Designing an antibody Fv against 4a-hydroxytetrahydrobiopterin dehydratase

The binder covers a patch of this Paracoccaceae enzyme made of a loop near the N-terminus and neighbouring helices and loops. The surface mixes charged side chains, exposed backbone and small nonpolar spots.

Target sequence: MTAVCLPCSEATPRLVPDDCRARMGGLHSDWVLDPAATCITRSFAFKGFAKPVQLANLCAWYAEKSGHHPDIAFGWGYARVTYTTHEIGGLSEVDFATAEGLDRLLA

Starting binder: VH: QVQLKQSGPGLVQPSQSLSITCTVSGFSLTRYAIHWVRQSPGKGLEWLGVIQMAGFKEYNTPFTSRLSINKDNSKSQVFFKMNSLQSNDTAIYYCARTAPSGLHLFGYWGQGTLVTVSA VL: DILLTQSPVILSVSPGERVSFSCRASQSVGGLVHWYQQRTNGSPRLLIKYTKYLDSGIPSRFSGSGSGTDFTLSINSVESEDIADYYCQQSYQYPLTFGAGTKLELK

All structures and outcomes here come from computational predictions of the interface, not from measurement. H: and L: mark the binder's heavy and light chains, each numbered sequentially, and unprefixed residues belong to the target. Each mutant is made from and compared with the working design, the best so far, and its changes are carried forward only where stated.

1. L:L32, in CDR-L1, rests against E93 and A97. Does L:L32→F give better affinity? Result: No, predicted affinity is far poorer. The binder has no reliable modelled placement, perhaps because the ring is too bulky to fit beside this helix.

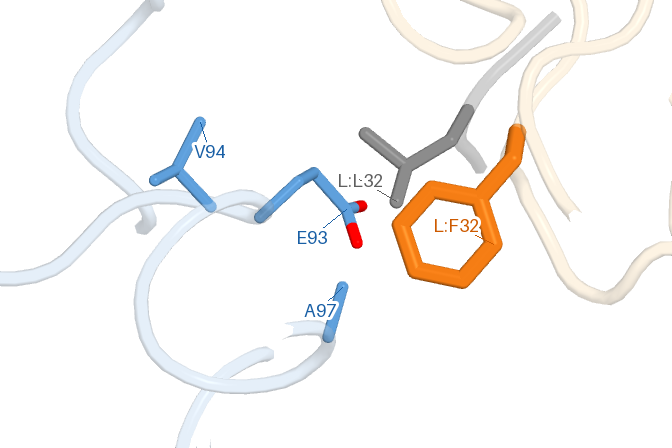
L:L32→F is shown near E93, V94 and A97, with the old side chain gray, the new one orange and target residues blue. Each close-up shows one of several predicted models, with close polar atoms joined by dashes; the text follows the consensus of the predictions, so the two can differ.

2. L:Y92, in CDR-L3, lies against A97 and R104 and hydrogen-bonds to E100 and R104. Would L:Y92→F strengthen the grip? Result: No, the predicted grip is much weaker. No dependable complex emerges. Phenylalanine lacks only the hydroxyl, which suggests that this group's hydrogen bonds anchor the binder.

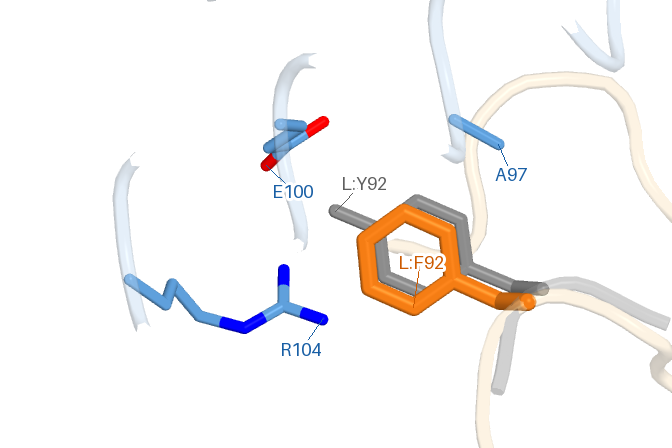
L:Y92→F is shown with A97, E100 and R104.

3. H:R31, in CDR-H1, has no stable target contact, and L:S56, in CDR-L2, grazes S9. Is H:R31→F + L:S56→D a downgrade? Result: Yes, a large predicted downgrade. The binder cannot be placed with confidence, and the sparse original contacts explain neither why nor which change is responsible.

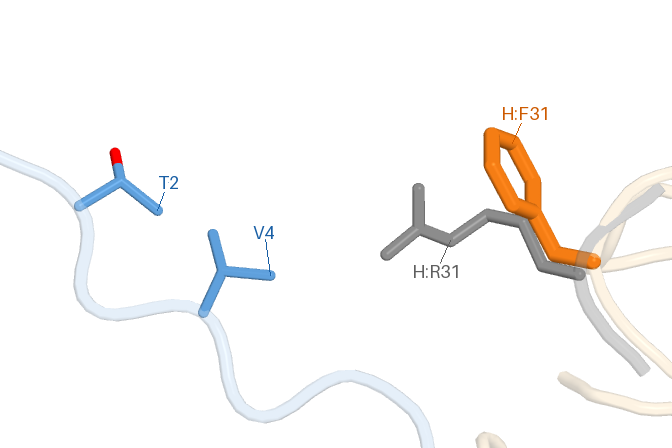
H:R31→F is shown with T2 and V4.

4. H:G107, in CDR-H3, hydrogen-bonds to E10 through its backbone. Does H:G107→L affect binding? Result: It seems to: predicted binding improves. Packing against E10 replaces the hydrogen bond, so leucine probably covers surface that glycine leaves open. The change joins the working design.

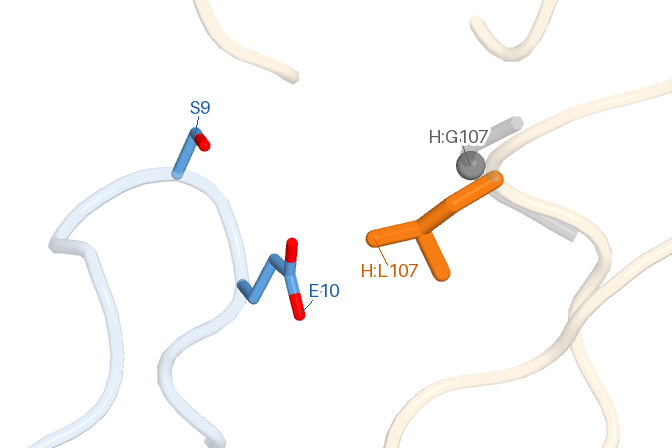
H:G107→L is shown with S9 and E10.

5. H:F56, in CDR-H2, sits against the helical residues W61, E64 and K65. What is the effect of H:F56→W? Result: Neutral, with computed binding about the same. Tryptophan meets the same residues, so either aromatic ring appears to cover this spot adequately.

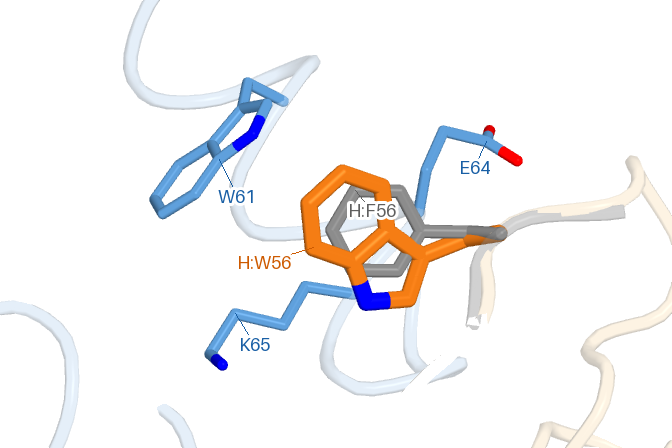
H:F56→W is shown with W61, E64 and K65.

6. H:P100, in CDR-H3, only brushes E10 and E87. What would you anticipate from H:P100→K? Result: A predicted improvement. Lysine also touches them only lightly, though its positive charge may suit these acidic neighbours. Elsewhere, H:L107 shifts from E10 to S9, L:K49 meets L6, and L:K52 forms a backbone hydrogen bond with V4, suggesting a broader resettling. The change is kept.

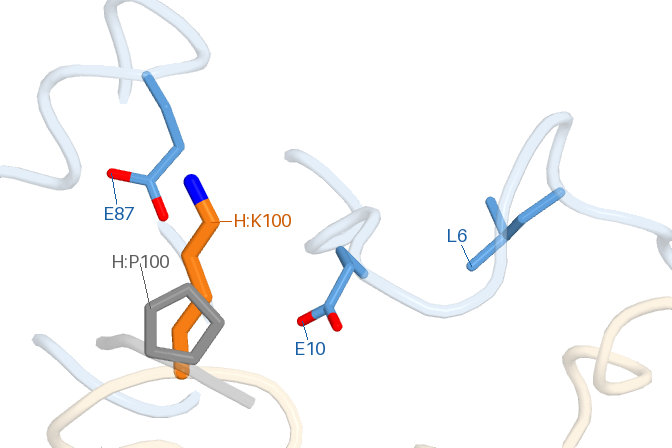
H:P100→K is shown with L6, E10 and E87.

7. H:H104, in CDR-H3, hydrogen-bonds to the backbone of S66. Does H:H104→N give better affinity? Result: No, predicted affinity is about equal. Asparagine makes no lasting contact, and L:Y94 loses its bond to the K65 backbone. Both bonds seem dispensable in this setting.

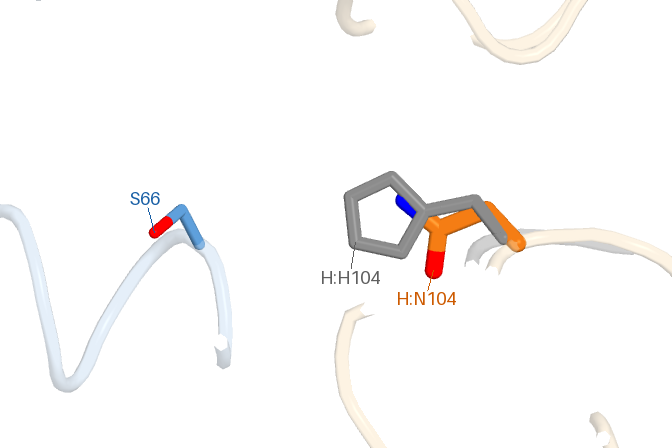
H:H104→N is shown with S66.

8. H:Q52, in CDR-H2, hydrogen-bonds to the backbone of K65. Would H:Q52→I strengthen the grip? Result: No, the modelled grip weakens. Isoleucine merely skims E64, K65 and G67, and L:S63 loses contact with A3. A branched hydrocarbon probably suits this exposed backbone less well than an amide does.

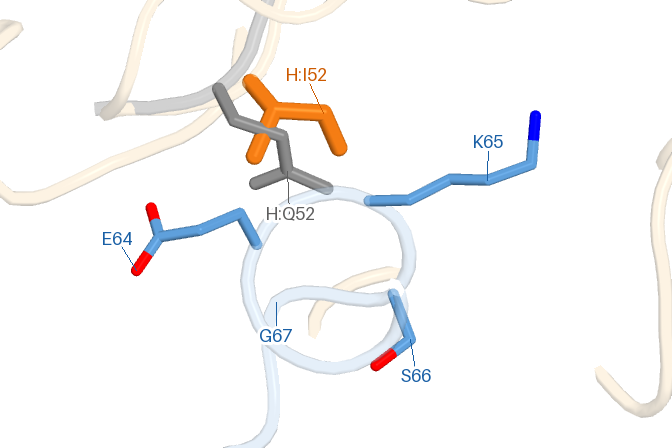
H:Q52→I is shown with E64, K65, S66 and G67.

9. H:R31 still has no consistent partner on the target. Should H:R31→K be considered a downgrade? Result: No, it is predicted to be essentially a lateral move. Lysine finds no partner either, as might be expected of a charge-preserving swap outside the contact area.

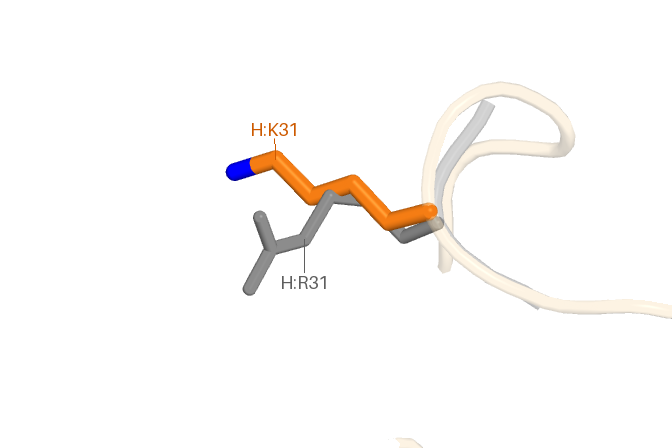
H:R31→K is shown, with no target residue close enough to draw.

10. H:Y108, in CDR-H3, grazes E10, while the backbone of L:G31, in CDR-L1, hydrogen-bonds to E93. Does H:Y108→V + L:G31→R affect binding? Result: It seems to: computed binding weakens. Valine holds no contact, and arginine lies against E93 but close to R23, while packing shifts elsewhere. Repulsion between the arginines is plausible, although the two changes cannot be separated.

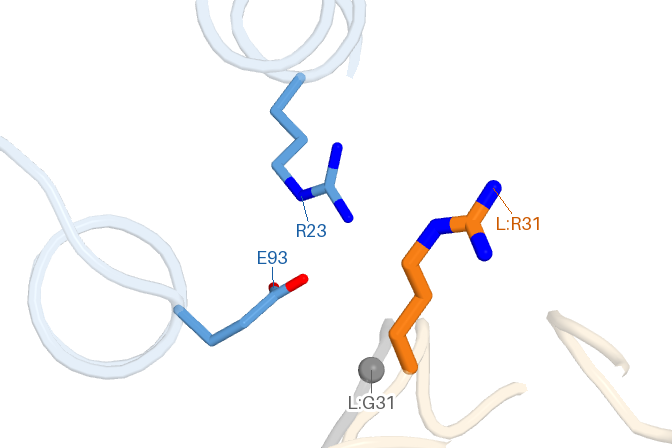
L:G31→R is shown with R23 and E93.

11. Framework residue L:K49 touches L6 and hydrogen-bonds to the S9 backbone, while L:Y94, in CDR-L3, bonds to the K65 backbone. How would you characterise L:K49→T + L:Y94→Q? Result: Very unfavourable, as predicted binding suffers greatly. Threonine just reaches P13, and glutamine just reaches K65. Hydrogen bonds from L:G31 to E93 and L:K52 to V4 also disappear. The shorter side chains probably cannot span the distance to the target's backbone.

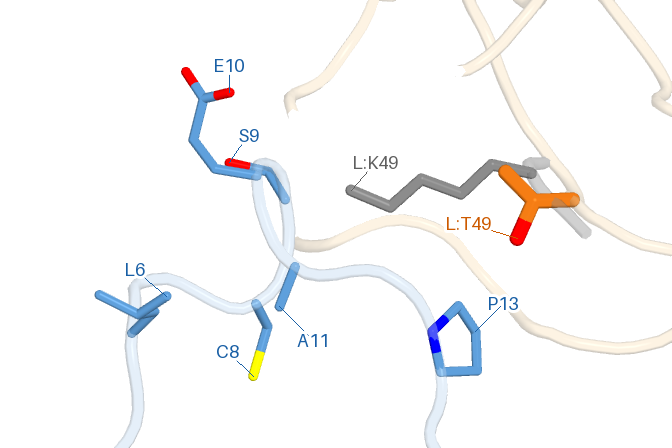
L:K49→T is shown with L6, C8, S9, E10, A11 and P13.

12. L:Y50, in CDR-L2, leans on P13. What would you expect from L:Y50→W? Result: A predicted decline. Tryptophan touches more of the target, spanning A11, T12, P13 and E93, but L:G31 loses its bond to E93, L:K52 its bond to V4, and L:K49 its contact with L6. The larger ring may gain its contacts by displacing its neighbours.

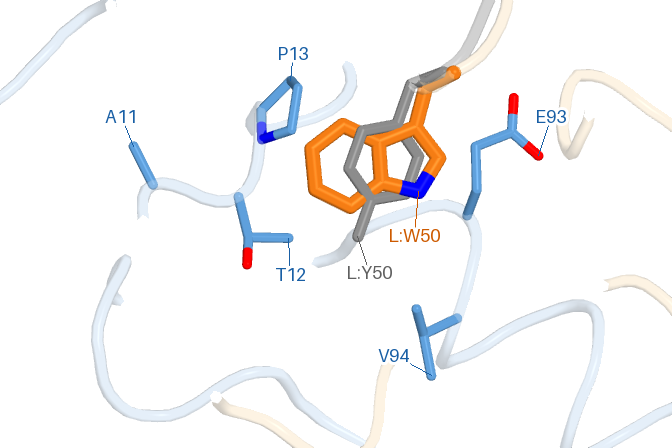
L:Y50→W is shown with A11, T12, P13, E93 and V94.

13. H:F56 still covers W61, E64 and K65, while H:F106, in CDR-H3, has no regular target contact. Does H:F56→W + H:F106→I give better affinity? Result: Yes, predicted affinity is better. Neither position changes partners, but H:L103 gains S66, H:L107 regains E10, and L:K49 bonds to the A11 backbone, while H:H104 loses its S66 bond. Tryptophan alone is neutral on the earlier design in mutant 5, so isoleucine or the combination may reposition CDR-H3. Both changes are kept.

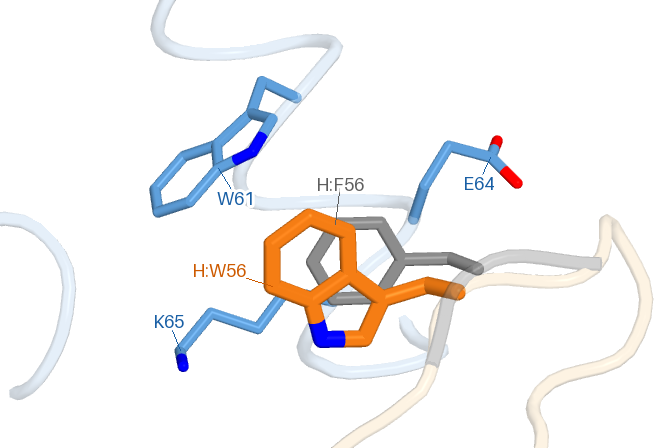
H:F56→W is shown with W61, E64 and K65.

14. H:E58, in CDR-H2, forms a salt bridge with K65, and L:K49 now bonds to the backbone of C8, S9 and A11. Would H:E58→D + L:K49→L strengthen the grip? Result: No, the predicted grip weakens sharply. Aspartate preserves the salt bridge, although H:W56 loses K65. Leucine rests on P13, and its side chain cannot donate hydrogen bonds. Losing lysine is the likelier cause, but it is not tested alone.

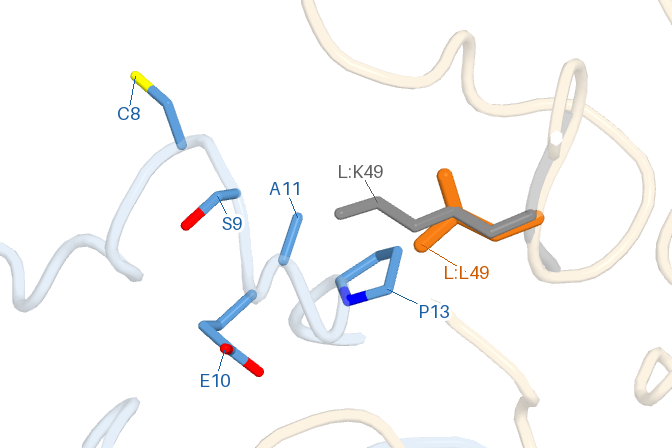
L:K49→L is shown with C8, S9, E10, A11 and P13.

15. H:G102, in CDR-H3, brushes T12 and V94, and L:L32 rests on E93. Is H:G102→Y + L:L32→Y a downgrade? Result: Yes, a severe one in the prediction. No trustworthy binding arrangement appears. Crowding by a ring at L:32 would agree with mutant 1, though tyrosine may also lack room in place of glycine.

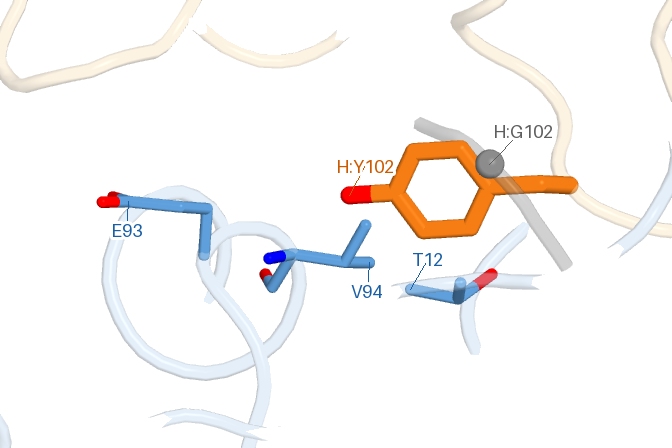
H:G102→Y is laid onto the earlier design's pose, with T12, E93 and V94.

16. L:Y53, in CDR-L2, lies against P13. Does L:Y53→D affect binding? Result: Apparently so: modelled binding weakens. Aspartate still touches P13, but L:K49 loses its bonds to C8 and A11, and H:L107 leaves S9. A carboxylate is probably a poorer partner for proline than a ring, and it might draw the lysine away.

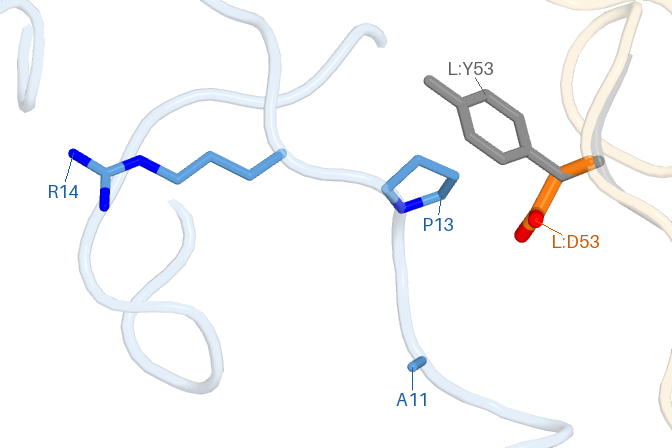
L:Y53→D is shown with A11, P13 and R14.

17. Neither L:V33, in CDR-L1, nor L:L96, in CDR-L3, keeps contact with the target. What is the effect of L:V33→L + L:L96→V? Result: Favourable, as predicted binding improves. The new residues also lack stable target contacts, while H:A54 gains E64 and H:Q52 loses its K65 bond. These contacts do not explain the gain, which may reflect repacking within the antibody. Both changes are kept.

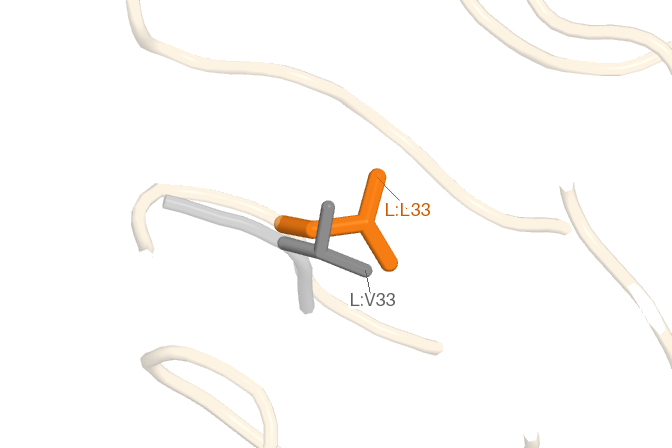
L:V33→L is shown, with no target residue near enough to draw.

The best design is mutant 17, which carries H:F56→W + H:P100→K + H:F106→I + H:G107→L + L:V33→L + L:L96→V. It is predicted to bind far better than the starting binder, and its interface is modelled with confidence.

Final binder: VH: QVQLKQSGPGLVQPSQSLSITCTVSGFSLTRYAIHWVRQSPGKGLEWLGVIQMAGWKEYNTPFTSRLSINKDNSKSQVFFKMNSLQSNDTAIYYCARTAKSGLHLILYWGQGTLVTVSA VL: DILLTQSPVILSVSPGERVSFSCRASQSVGGLLHWYQQRTNGSPRLLIKYTKYLDSGIPSRFSGSGSGTDFTLSINSVESEDIADYYCQQSYQYPVTFGAGTKLELK

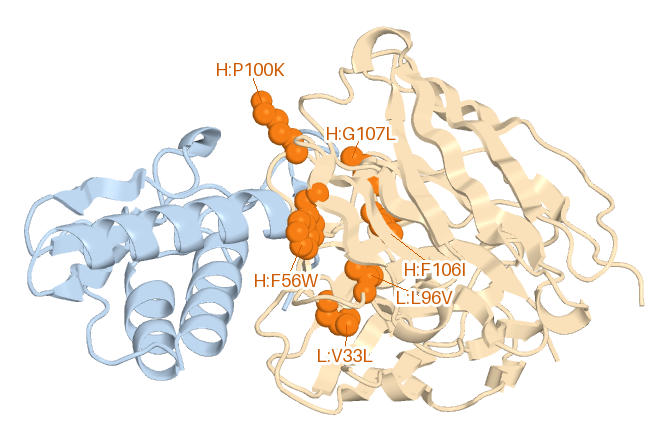
The whole final complex is shown with the target pale blue, the binder pale orange and side chains that differ from the start as orange spheres.

Along the target's N-terminal stretch, the predictions favour backbone hydrogen bonding flanked by packing. Lysine at L:49 reaches C8, S9 and A11, and tyrosines at L:50 and L:53 cover P13. Around E10 they favour positive charge and aliphatic packing, supplied by H:K100, H:L107 and the untested salt bridge from H:R97.

On the helices, they favour a tyrosine hydroxyl at L:92 for E100 and R104, and glycine and leucine at L:31 and L:32 beside E93. Near W61, K65 and S66, they favour a polar side chain at H:52 and accept either tested aromatic at H:56, alongside an acid at H:58.

The predictions argue against rings at L:32, extra bulk at L:50, an acid at L:53 and, less certainly, shorter side chains at L:49 or positive charge near R23. Hydrophobic swaps away from direct contact are worth trying, whereas extra contacts at one position may not help if neighbours lose theirs.